# Side-chain substitutions in a minibinder against a bacterial corrinoid adenosyltransferase

## The site and the starting interface

A surface that mixes hydrophobic side chains, exposed backbone and charged residues poses a chemical problem: a binder must cover the nonpolar groups without leaving buried polar groups unpaired. This site on a bacterial corrinoid adenosyltransferase presented all three to a 64-residue minibinder. All structures and binding effects described here were computed, and none was measured.

Target sequence: MPDKTFDDPRIALNRIYTKGGDKGETALAGGQRVPKDSVRIEAYGTVDELNAFIGLACVTCGEETANAGRLGKLGHILRRVQHELFNLGSQLSTLPKDLHPKQARITPAEIEQLEREIDAMNEELPALRSFVLPGGTRLNAELHAARTICRRAERLTVALARIEETPPDAIRYLNRLSDALFVWSRWANHVLGVPEVLWEPNRAASGQPASDKKD

Starting binder sequence: MTDEEKLEKLKEFLKIFFKKMNATEEEAKESAENAEYFPSPDEARQYMSDNPSMGLDVDEFLKR

The predicted pose of the binder on its target:
């Protein structure tokens, strides 16, 4: 007679929002309530922010039609990294005692894959001869933004590790990912045929040549 | 350590970095001199700390 499975009102959420966060606290994956500004919350919140910027770069890769084969490769790598960052964020939001054996996690295999990708793309790149400024292409700038957020996530995870047990591969993964994002930013400009934007230490802010002296 | 000693260590760090980025020894030496154009060695260190080091740690390097 009537189908009851989709209409059970007792499992429906009564409101779109909850008020649990209004007191400046949030729940970890195990249900523990902590201040929103705790080091653990800051660490995985920054990993979530990083994932959003990786997603931005991934969209930009997909919008390039003239270089779709090559930028499609980077786009697939970035999407894999998004899944890895989701898993890392889940590990960081879970106290060590509450981690499941089957819970998806970062392992040395993910780090080794980043290392192989770094080496392969770096081999295609010309010598770097000065400090870089983010830019040249939109994709380069987006990858640099992700890189700086990745560095902040790493620092926060180091801070967390000083006071609590953390996933054993988290810091290494974030450190390697920031290296990857740097190489990928250079690679993006290279593939797109756009010169790197190099810092010019002898040039005044006006664009005029500075004196022989360092400034 | 002195600012001069710190700057020289930062130049050595940068030479290793630029060689990892496909520079020759001579190119890396030339590029590492750019550390002199930061307002101070501490600002150069901060920049290097904020950039990927490709397996290097600028603060560990300064302790040597």
């Amino acid at each position: 007679m009537p189908d009851k499975t989709f209409d059970d009102p007792r499992i429906a959420l009564n409101r779109i929002y909850t008020k649990g966060g209004d007191k400046g606290e949030t729940a970890l994956a195990g249900g523990q309530r902590v201040p929103k500004d705790s080091v653990r919350i800051e660490a995985y919140g920054t990993v979530d922010e990083l994932n959003a910027f990786i997603g931005l770069a991934c969209v930009t890769c997909g919008e390039e039609t003239a270089n779709a084969g090559r930028l499609g490769k980077l786009g697939h790598i970035l999407r894999r990294v998004q899944h890895e960052l989701f898993n890392l964020g889940s590990q960081l939001s879970t106290l060590p005692k509450d981690l499941h054996p089957k819970q998806a996690r970062i392992t040395p295999a993910e780090i080794e894959q980043l290392e192989r990708e770094i080496d392969a793309m770096n081999e295609e790149l010309p010598a770097l001869r000065s400090f870089v400024l983010p830019g040249g292409t939109r994709l380069n700038a987006e990858l640099h933004a992700a890189r700086t957020i990745c560095r902040r996530a790493e620092r926060l995870t180091v801070a967390l590790a000083r006071i609590e047990e953390t996933p054993p591969d988290a810091i290494r993964y974030l450190n390697r990912l920031s290296d990857a994002l740097f190489v990928w930013s250079r690679w993006a400009n290279h593939v797109l045929g756009v010169p790197e934007v190099l810092w010019e230490p002898n040039r005044a802010a006006s664009g005029q040549p500075a004196s022989d002296k360092k400034d | 350590m002195t600012d001069e000693e710190k700057l020289e260590k930062l130049k050595e760090f940068l030479k290793i970095f630029f060689k990892k980025m496909n520079a020759t020894e001579e190119e890396a030496k030339e590029s590492a001199e750019n550390a002199e154009y930061f307002p101070s060695p501490d600002e150069a260190r901060q920049y290097m700390s904020d950039n990927p080091s490709m397996g290097l740690d600028v603060d560990e390097f300064l302790k040597r």

In the starting model, binder helices 1 and 2 lay against the target loop that carries Leu128, Arg129, Ser130 and Phe131. Helix 1 also reached target Phe182, and helix 2 reached Trp199 and Pro201. Helix 3 and the loop after it met the target helices bearing Arg147, Arg151 and Asp179. Each variant was made from the best design so far and compared with it.

## Helices 2 and 3 and the following loop

For the variant combining binder Tyr47 to Leu and Met54 to Tyr, predicted affinity fell sharply relative to the starting design. Tyr47, in helix 3, had packed against target Phe131 and hydrogen-bonded to the backbone of Val132, while loop residue Met54 had rested on target Asp179 and Val183. Leucine lacks the hydroxyl, and a rigid ring may fit poorly where methionine lay. No reliable pose was obtained, so neither explanation could be checked.

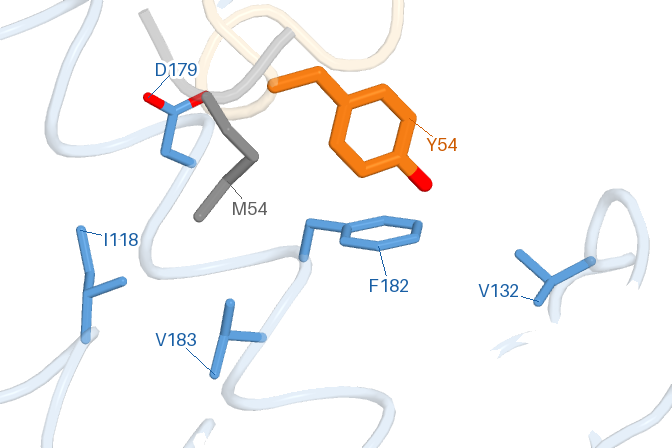
Binder Met54 to Tyr, overlaid on the earlier pose near target Asp179, Phe182 and Val183, with the old side chain gray, the new one orange and target residues blue. Only one of the repeated predictions is pictured each time, with dashes for its possible hydrogen bonds; some don't hold up in repeat predictions, and the text doesn't count them.

The joint effect of Glu30 to Lys and Ala35 to Gly, both in binder helix 2, was predicted to be strongly unfavorable for binding. Glu30 had made no persistent contact and Ala35 had only grazed target Phe131, so lost contacts did not explain why the variant could not be placed with confidence. Glycine may have destabilized the helix, or lysine may have been repelled by target Arg129.

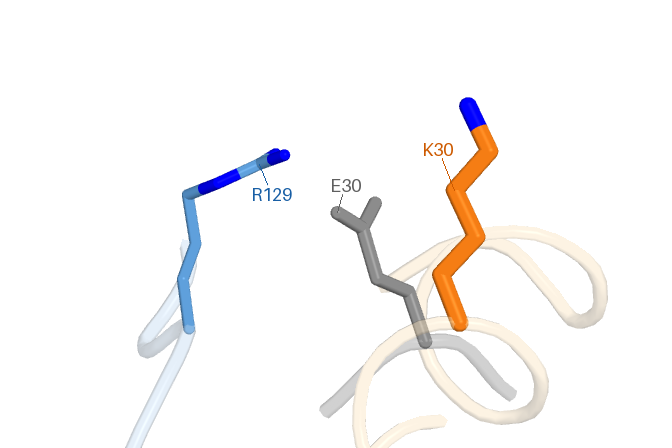
Binder Glu30 to Lys, overlaid on the earlier pose beside target Arg129.

Ser31 to Asp, Asn34 to Met and Tyr47 to Met together gave what was probably a much worse binder, according to the prediction. In helix 2, Ser31 had hydrogen-bonded to the backbone of target Arg129, and Asn34 to target Ser130. All three substitutions removed side-chain hydrogen-bond donors, and the last also took a ring away from target Phe131. Any of these losses could have contributed to the lack of a well-defined pose.

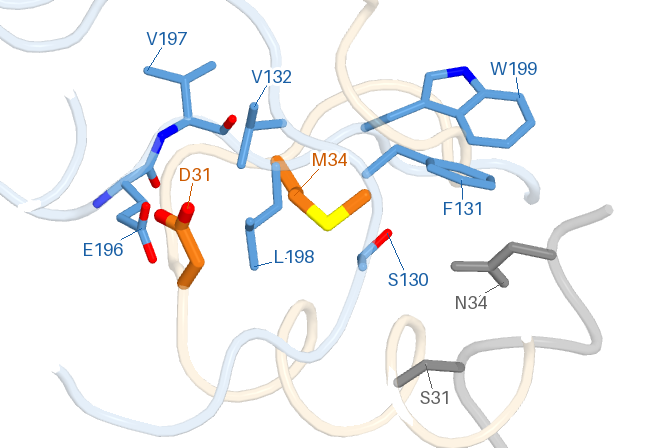
Binder Asn34 to Met and Ser31 to Asp, overlaid on the earlier pose near target Ser130, Phe131 and Trp199.

## Around target Leu128, Arg129 and Arg151

With binder Met21 to Leu and Ser49 to Met, predicted affinity rose, and both substitutions were carried forward. Leu21, in helix 1, kept the backbone hydrogen bond to target Leu128 and the packing against Leu128 and Phe182. Met49, in helix 3, kept a backbone hydrogen bond to target Arg151. Elsewhere, binder Phe17 lost its packing and Asn51 lost its bond to target Arg147, so the contacts did not account for the gain. The less flexible leucine may have filled its space at a lower entropic cost, although neither substitution was tested alone.

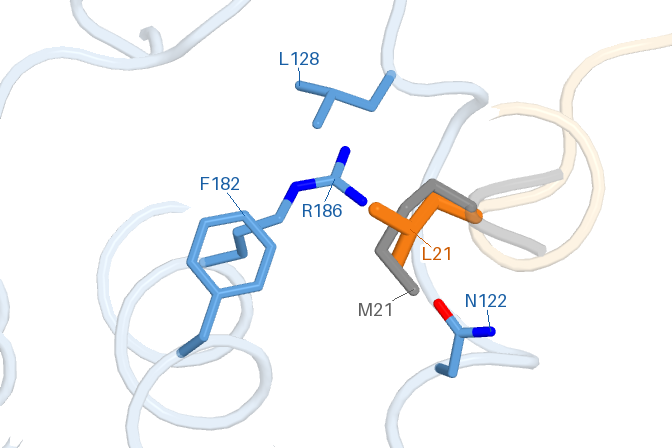
Binder Met21 to Leu with target Asn122, Leu128, Phe182 and Arg186.

The single binder substitution Leu21 to Val had an unfavorable effect on computed binding. Valine preserved the interactions with target Leu128 but no longer reached Phe182. New packing by binder Phe17 and Phe18 apparently did not compensate. This suggested that position 21 needed the reach of leucine or methionine, and Leu21 was retained.

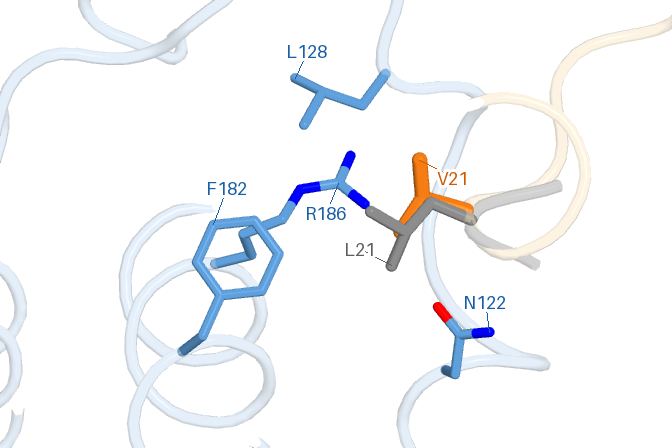
Binder Leu21 to Val with target Asn122, Leu128, Phe182 and Arg186.

Glu27 to Met, in binder helix 2, was modelled as a probably neutral change. Glutamate had packed against target Arg129 and formed a salt bridge with it. Methionine gave up the charge pair but lay against both Arg129 and Ala127, and the added packing may have offset the loss. The best design so far kept Glu27.

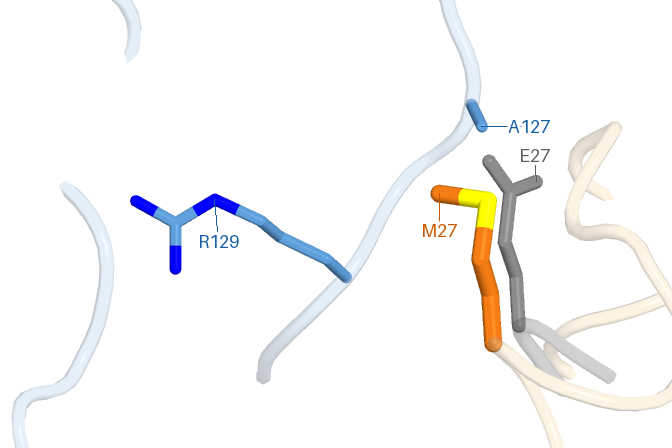
Binder Glu27 to Met with target Ala127 and Arg129.

## The loop after helix 1 and its neighbors

For the variant carrying binder Phe18 to Met, Asn22 to Tyr and Ser31 to Thr, predicted affinity dropped far below that of the best design so far. Phe18, in helix 1, had covered target Leu128, Ser130 and Phe131. Loop residue Asn22 had hydrogen-bonded to the backbones of target Asn122 and Leu125, an arrangement that a bulky tyrosine would be unlikely to reproduce. Threonine kept a hydroxyl but added a branch beside target Arg129. The pose was uncertain, and the three effects could not be separated.

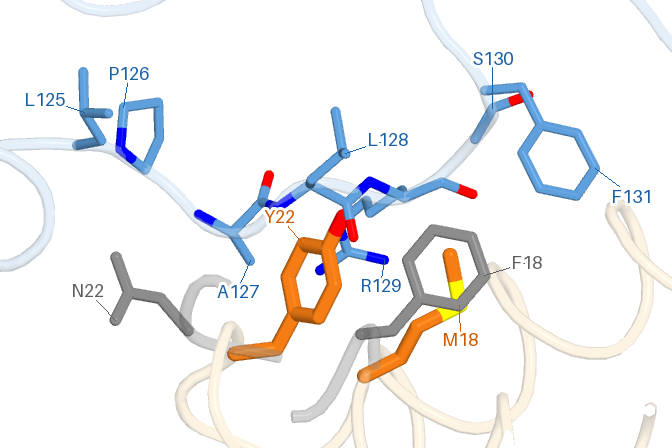
Binder Asn22 to Tyr and Phe18 to Met, overlaid on the earlier pose along target Leu125 through Phe131.

Pairing Asn22 to Ile with Met54 to Tyr, in two binder loops, was computed to be highly unfavorable for binding. Isoleucine could not supply the amide's hydrogen bonds to the target backbone, and tyrosine may have crowded target Asp179 and Val183. No dependable complex emerged. Both Tyr54 variants had thus fared badly, but each included a second substitution.

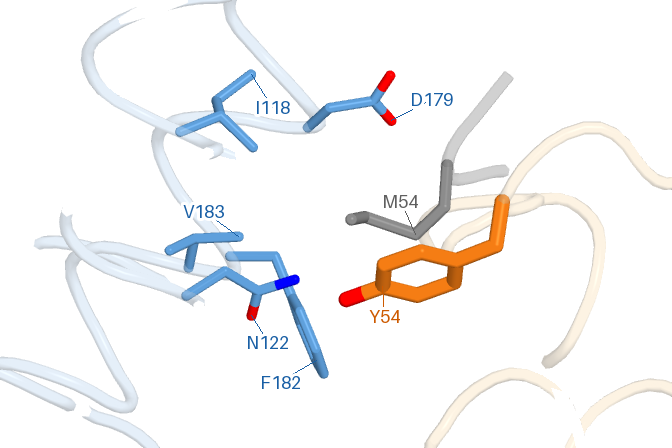
Binder Met54 to Tyr with target Ile118, Asp179, Phe182 and Val183.

The combination of Asn22 to Lys, Ser31 to Asp and Asn34 to Val was expected to make a far worse binder. The original residues had all formed hydrogen bonds along the target stretch from Asn122 to Ser130. Placing charges at two closely fitted neutral positions may have incurred a desolvation cost, and valine is poorly suited to a helix. Without a trustworthy pose, these remained inferences.

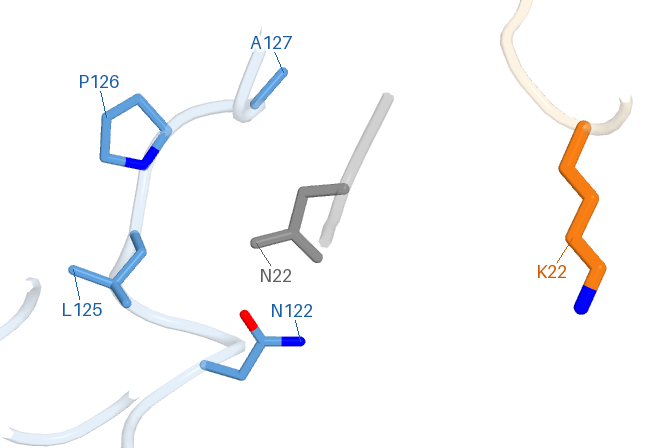
Binder Asn22 to Lys, overlaid on the earlier pose near target Asn122, Leu125, Pro126 and Ala127.

When binder Lys20 to Asn was combined with Glu27 to Asp, predicted affinity fell. Position 20, in helix 1, kept its backbone hydrogen bond to target Asn122, and Asp27 kept both the packing and the salt bridge with target Arg129. The contacts therefore offered no explanation. Both new residues favor helices less than those they replaced, which may have mattered.

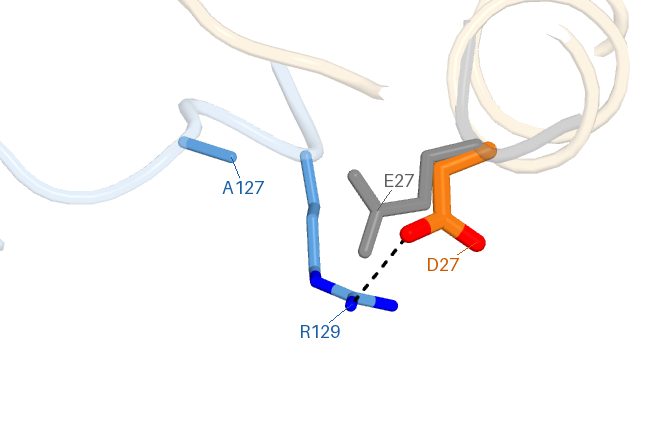
Binder Glu27 to Asp with target Ala127 and Arg129.

## The aromatic surface and its charged rim

The combined effect of binder Phe17 to Trp, Asp50 to Glu and Pro52 to Val was predicted to be favorable for binding, and this variant became the best design so far. In helix 1, Phe17 had only brushed target Leu128, whereas the larger indole packed against Leu128, Phe131 and Phe182. Glu50, in helix 3, kept the backbone bond to target Arg151. Loop residue Val52 gave up proline's packing on target Arg147, Asp179 and Phe182, making only slight contact with Phe131.

Elsewhere, binder Glu30 gained a salt bridge to target Arg129, binder Asn51 regained its bond to Arg147, and binder Ser53 bonded to Asp179 through its side chain instead of its backbone. Fuller hydrophobic coverage was a plausible cause of the gain, but no single substitution could be credited.

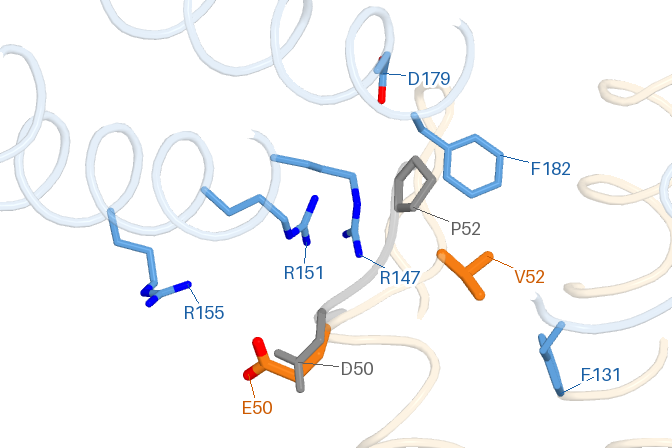
Binder Asp50 to Glu and Pro52 to Val with target Phe131, Arg147, Arg151, Asp179 and Phe182.

Phe38 to Ile, in the loop after helix 2, probably made a much worse binder, as judged by the model. The phenyl ring had packed against target Phe131 and Trp199, and the variant had no convincing pose. Because this substitution was made alone, it suggested that a smaller, branched side chain could not replace a flat ring against these two aromatic residues.

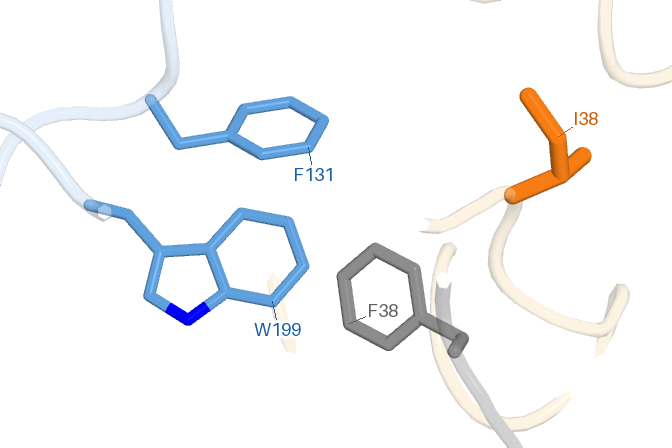
Binder Phe38 to Ile, overlaid on the earlier pose with target Phe131 and Trp199.

For the variant with binder Ala23 to Ser and Glu27 to Lys, computed affinity declined steeply. Loop residue Ala23 had made only marginal contact with target Ala127 and Leu128, while Glu27 had paired with Arg129. The variant could not be positioned reliably. Since uncharged methionine had been tolerated at position 27, repulsion between lysine and arginine seemed a likelier cause than loss of the salt bridge alone, although a contribution from Ser23 was not excluded.

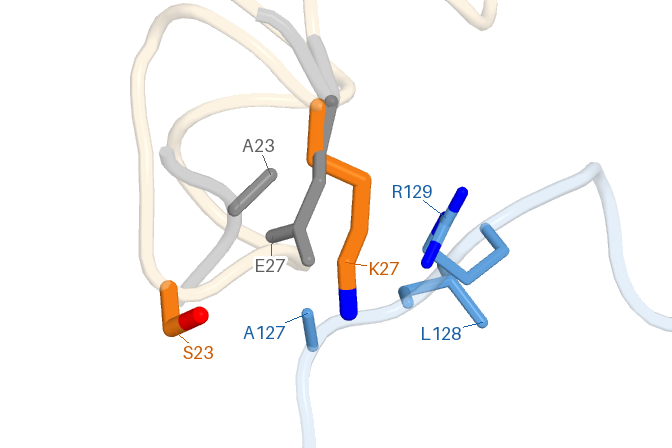
Binder Glu27 to Lys and Ala23 to Ser, overlaid on the earlier pose with target Ala127, Leu128 and Arg129.

Asn34 to Leu, in binder helix 2, had a favorable effect on predicted binding and was carried forward. Asparagine had hydrogen-bonded to target Ser130 and touched Phe131. Leucine lost that bond but packed against Ser130, Phe131, Trp199 and Pro201, and binder Phe18 gained contact with target Arg129. Nonpolar coverage was apparently worth more here than the hydrogen bond. The earlier Met34 and Val34 variants may have suffered from side-chain shape or from their other substitutions, which in both cases included Ser31 to Asp.

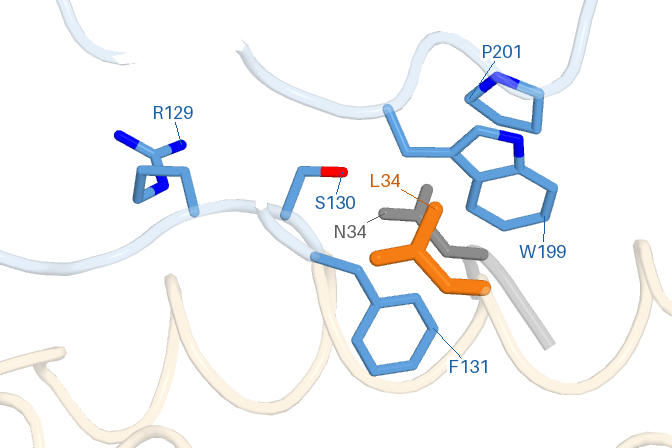
Binder Asn34 to Leu with target Ser130, Phe131, Trp199 and Pro201.

Trp17 to Tyr, in binder helix 1, was probably a neutral change in terms of predicted affinity. Tyrosine only skimmed target Leu128 and Phe182 and lost contact with Phe131. Binder Phe18 and Val52 gained packing on Phe131, perhaps in compensation, while Phe18 lost it on target Arg129. The extensive contacts of tryptophan therefore appeared dispensable, although Trp17 was retained.

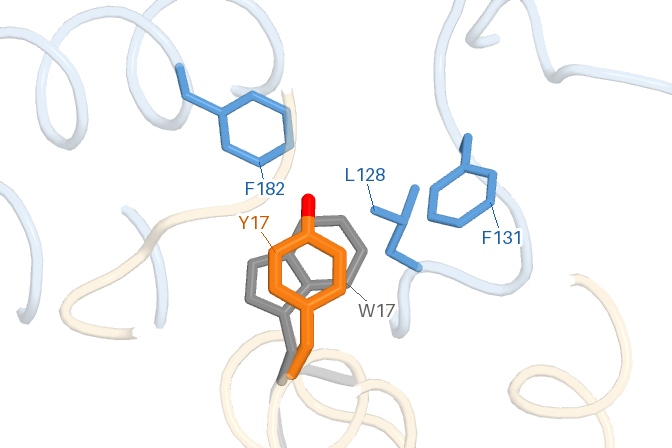
Binder Trp17 to Tyr with target Leu128, Phe131 and Phe182.

## The interface as a whole

The best design overall carried Phe17 to Trp, Met21 to Leu, Asn34 to Leu, Ser49 to Met, Asp50 to Glu and Pro52 to Val. It was predicted to bind far better than the starting design, and its interface was modelled with confidence.

Final binder sequence: MTDEEKLEKLKEFLKIWFKKLNATEEEAKESAELAEYFPSPDEARQYMMENVSMGLDVDEFLKR

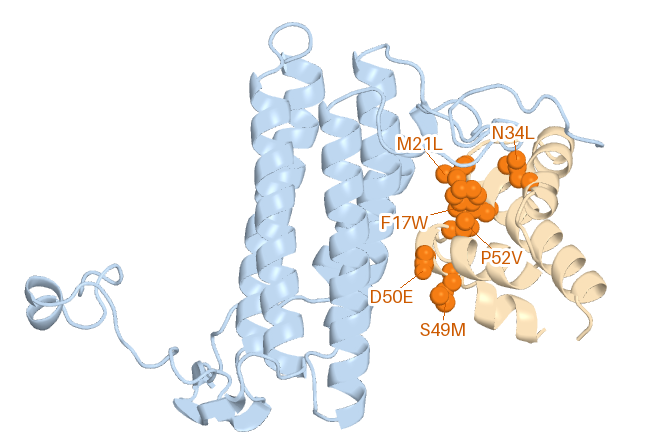
The final complex, with the target pale blue, the binder pale orange and side chains that differ from the start shown as orange spheres.

The predictions favored broad hydrophobic coverage of target Leu128, Phe131, Phe182, Trp199 and Pro201. Single substitutions supported leucine at binder positions 21 and 34 and an aromatic ring at 38, while position 17 accepted tryptophan or tyrosine. Binder Leu14, Phe18, Tyr37 and Tyr47 completed this surface, Met54 covered target Asp179 and Val183, and positions 49 and 50 met target Arg151 through their backbones.

At the rim, the predictions favored keeping small, neutral hydrogen-bond donors at binder positions 22 and 31, though the evidence came only from combined substitutions. Position 27 was suited by glutamate or methionine beside target Arg129. The clearest changes to avoid were shorter, β-branched residues at binder positions 21 and 38. Variants with lysine at 27 or 30, aspartate at 31 or tyrosine at 54 were also strongly disfavored, although none of these substitutions was tested in isolation.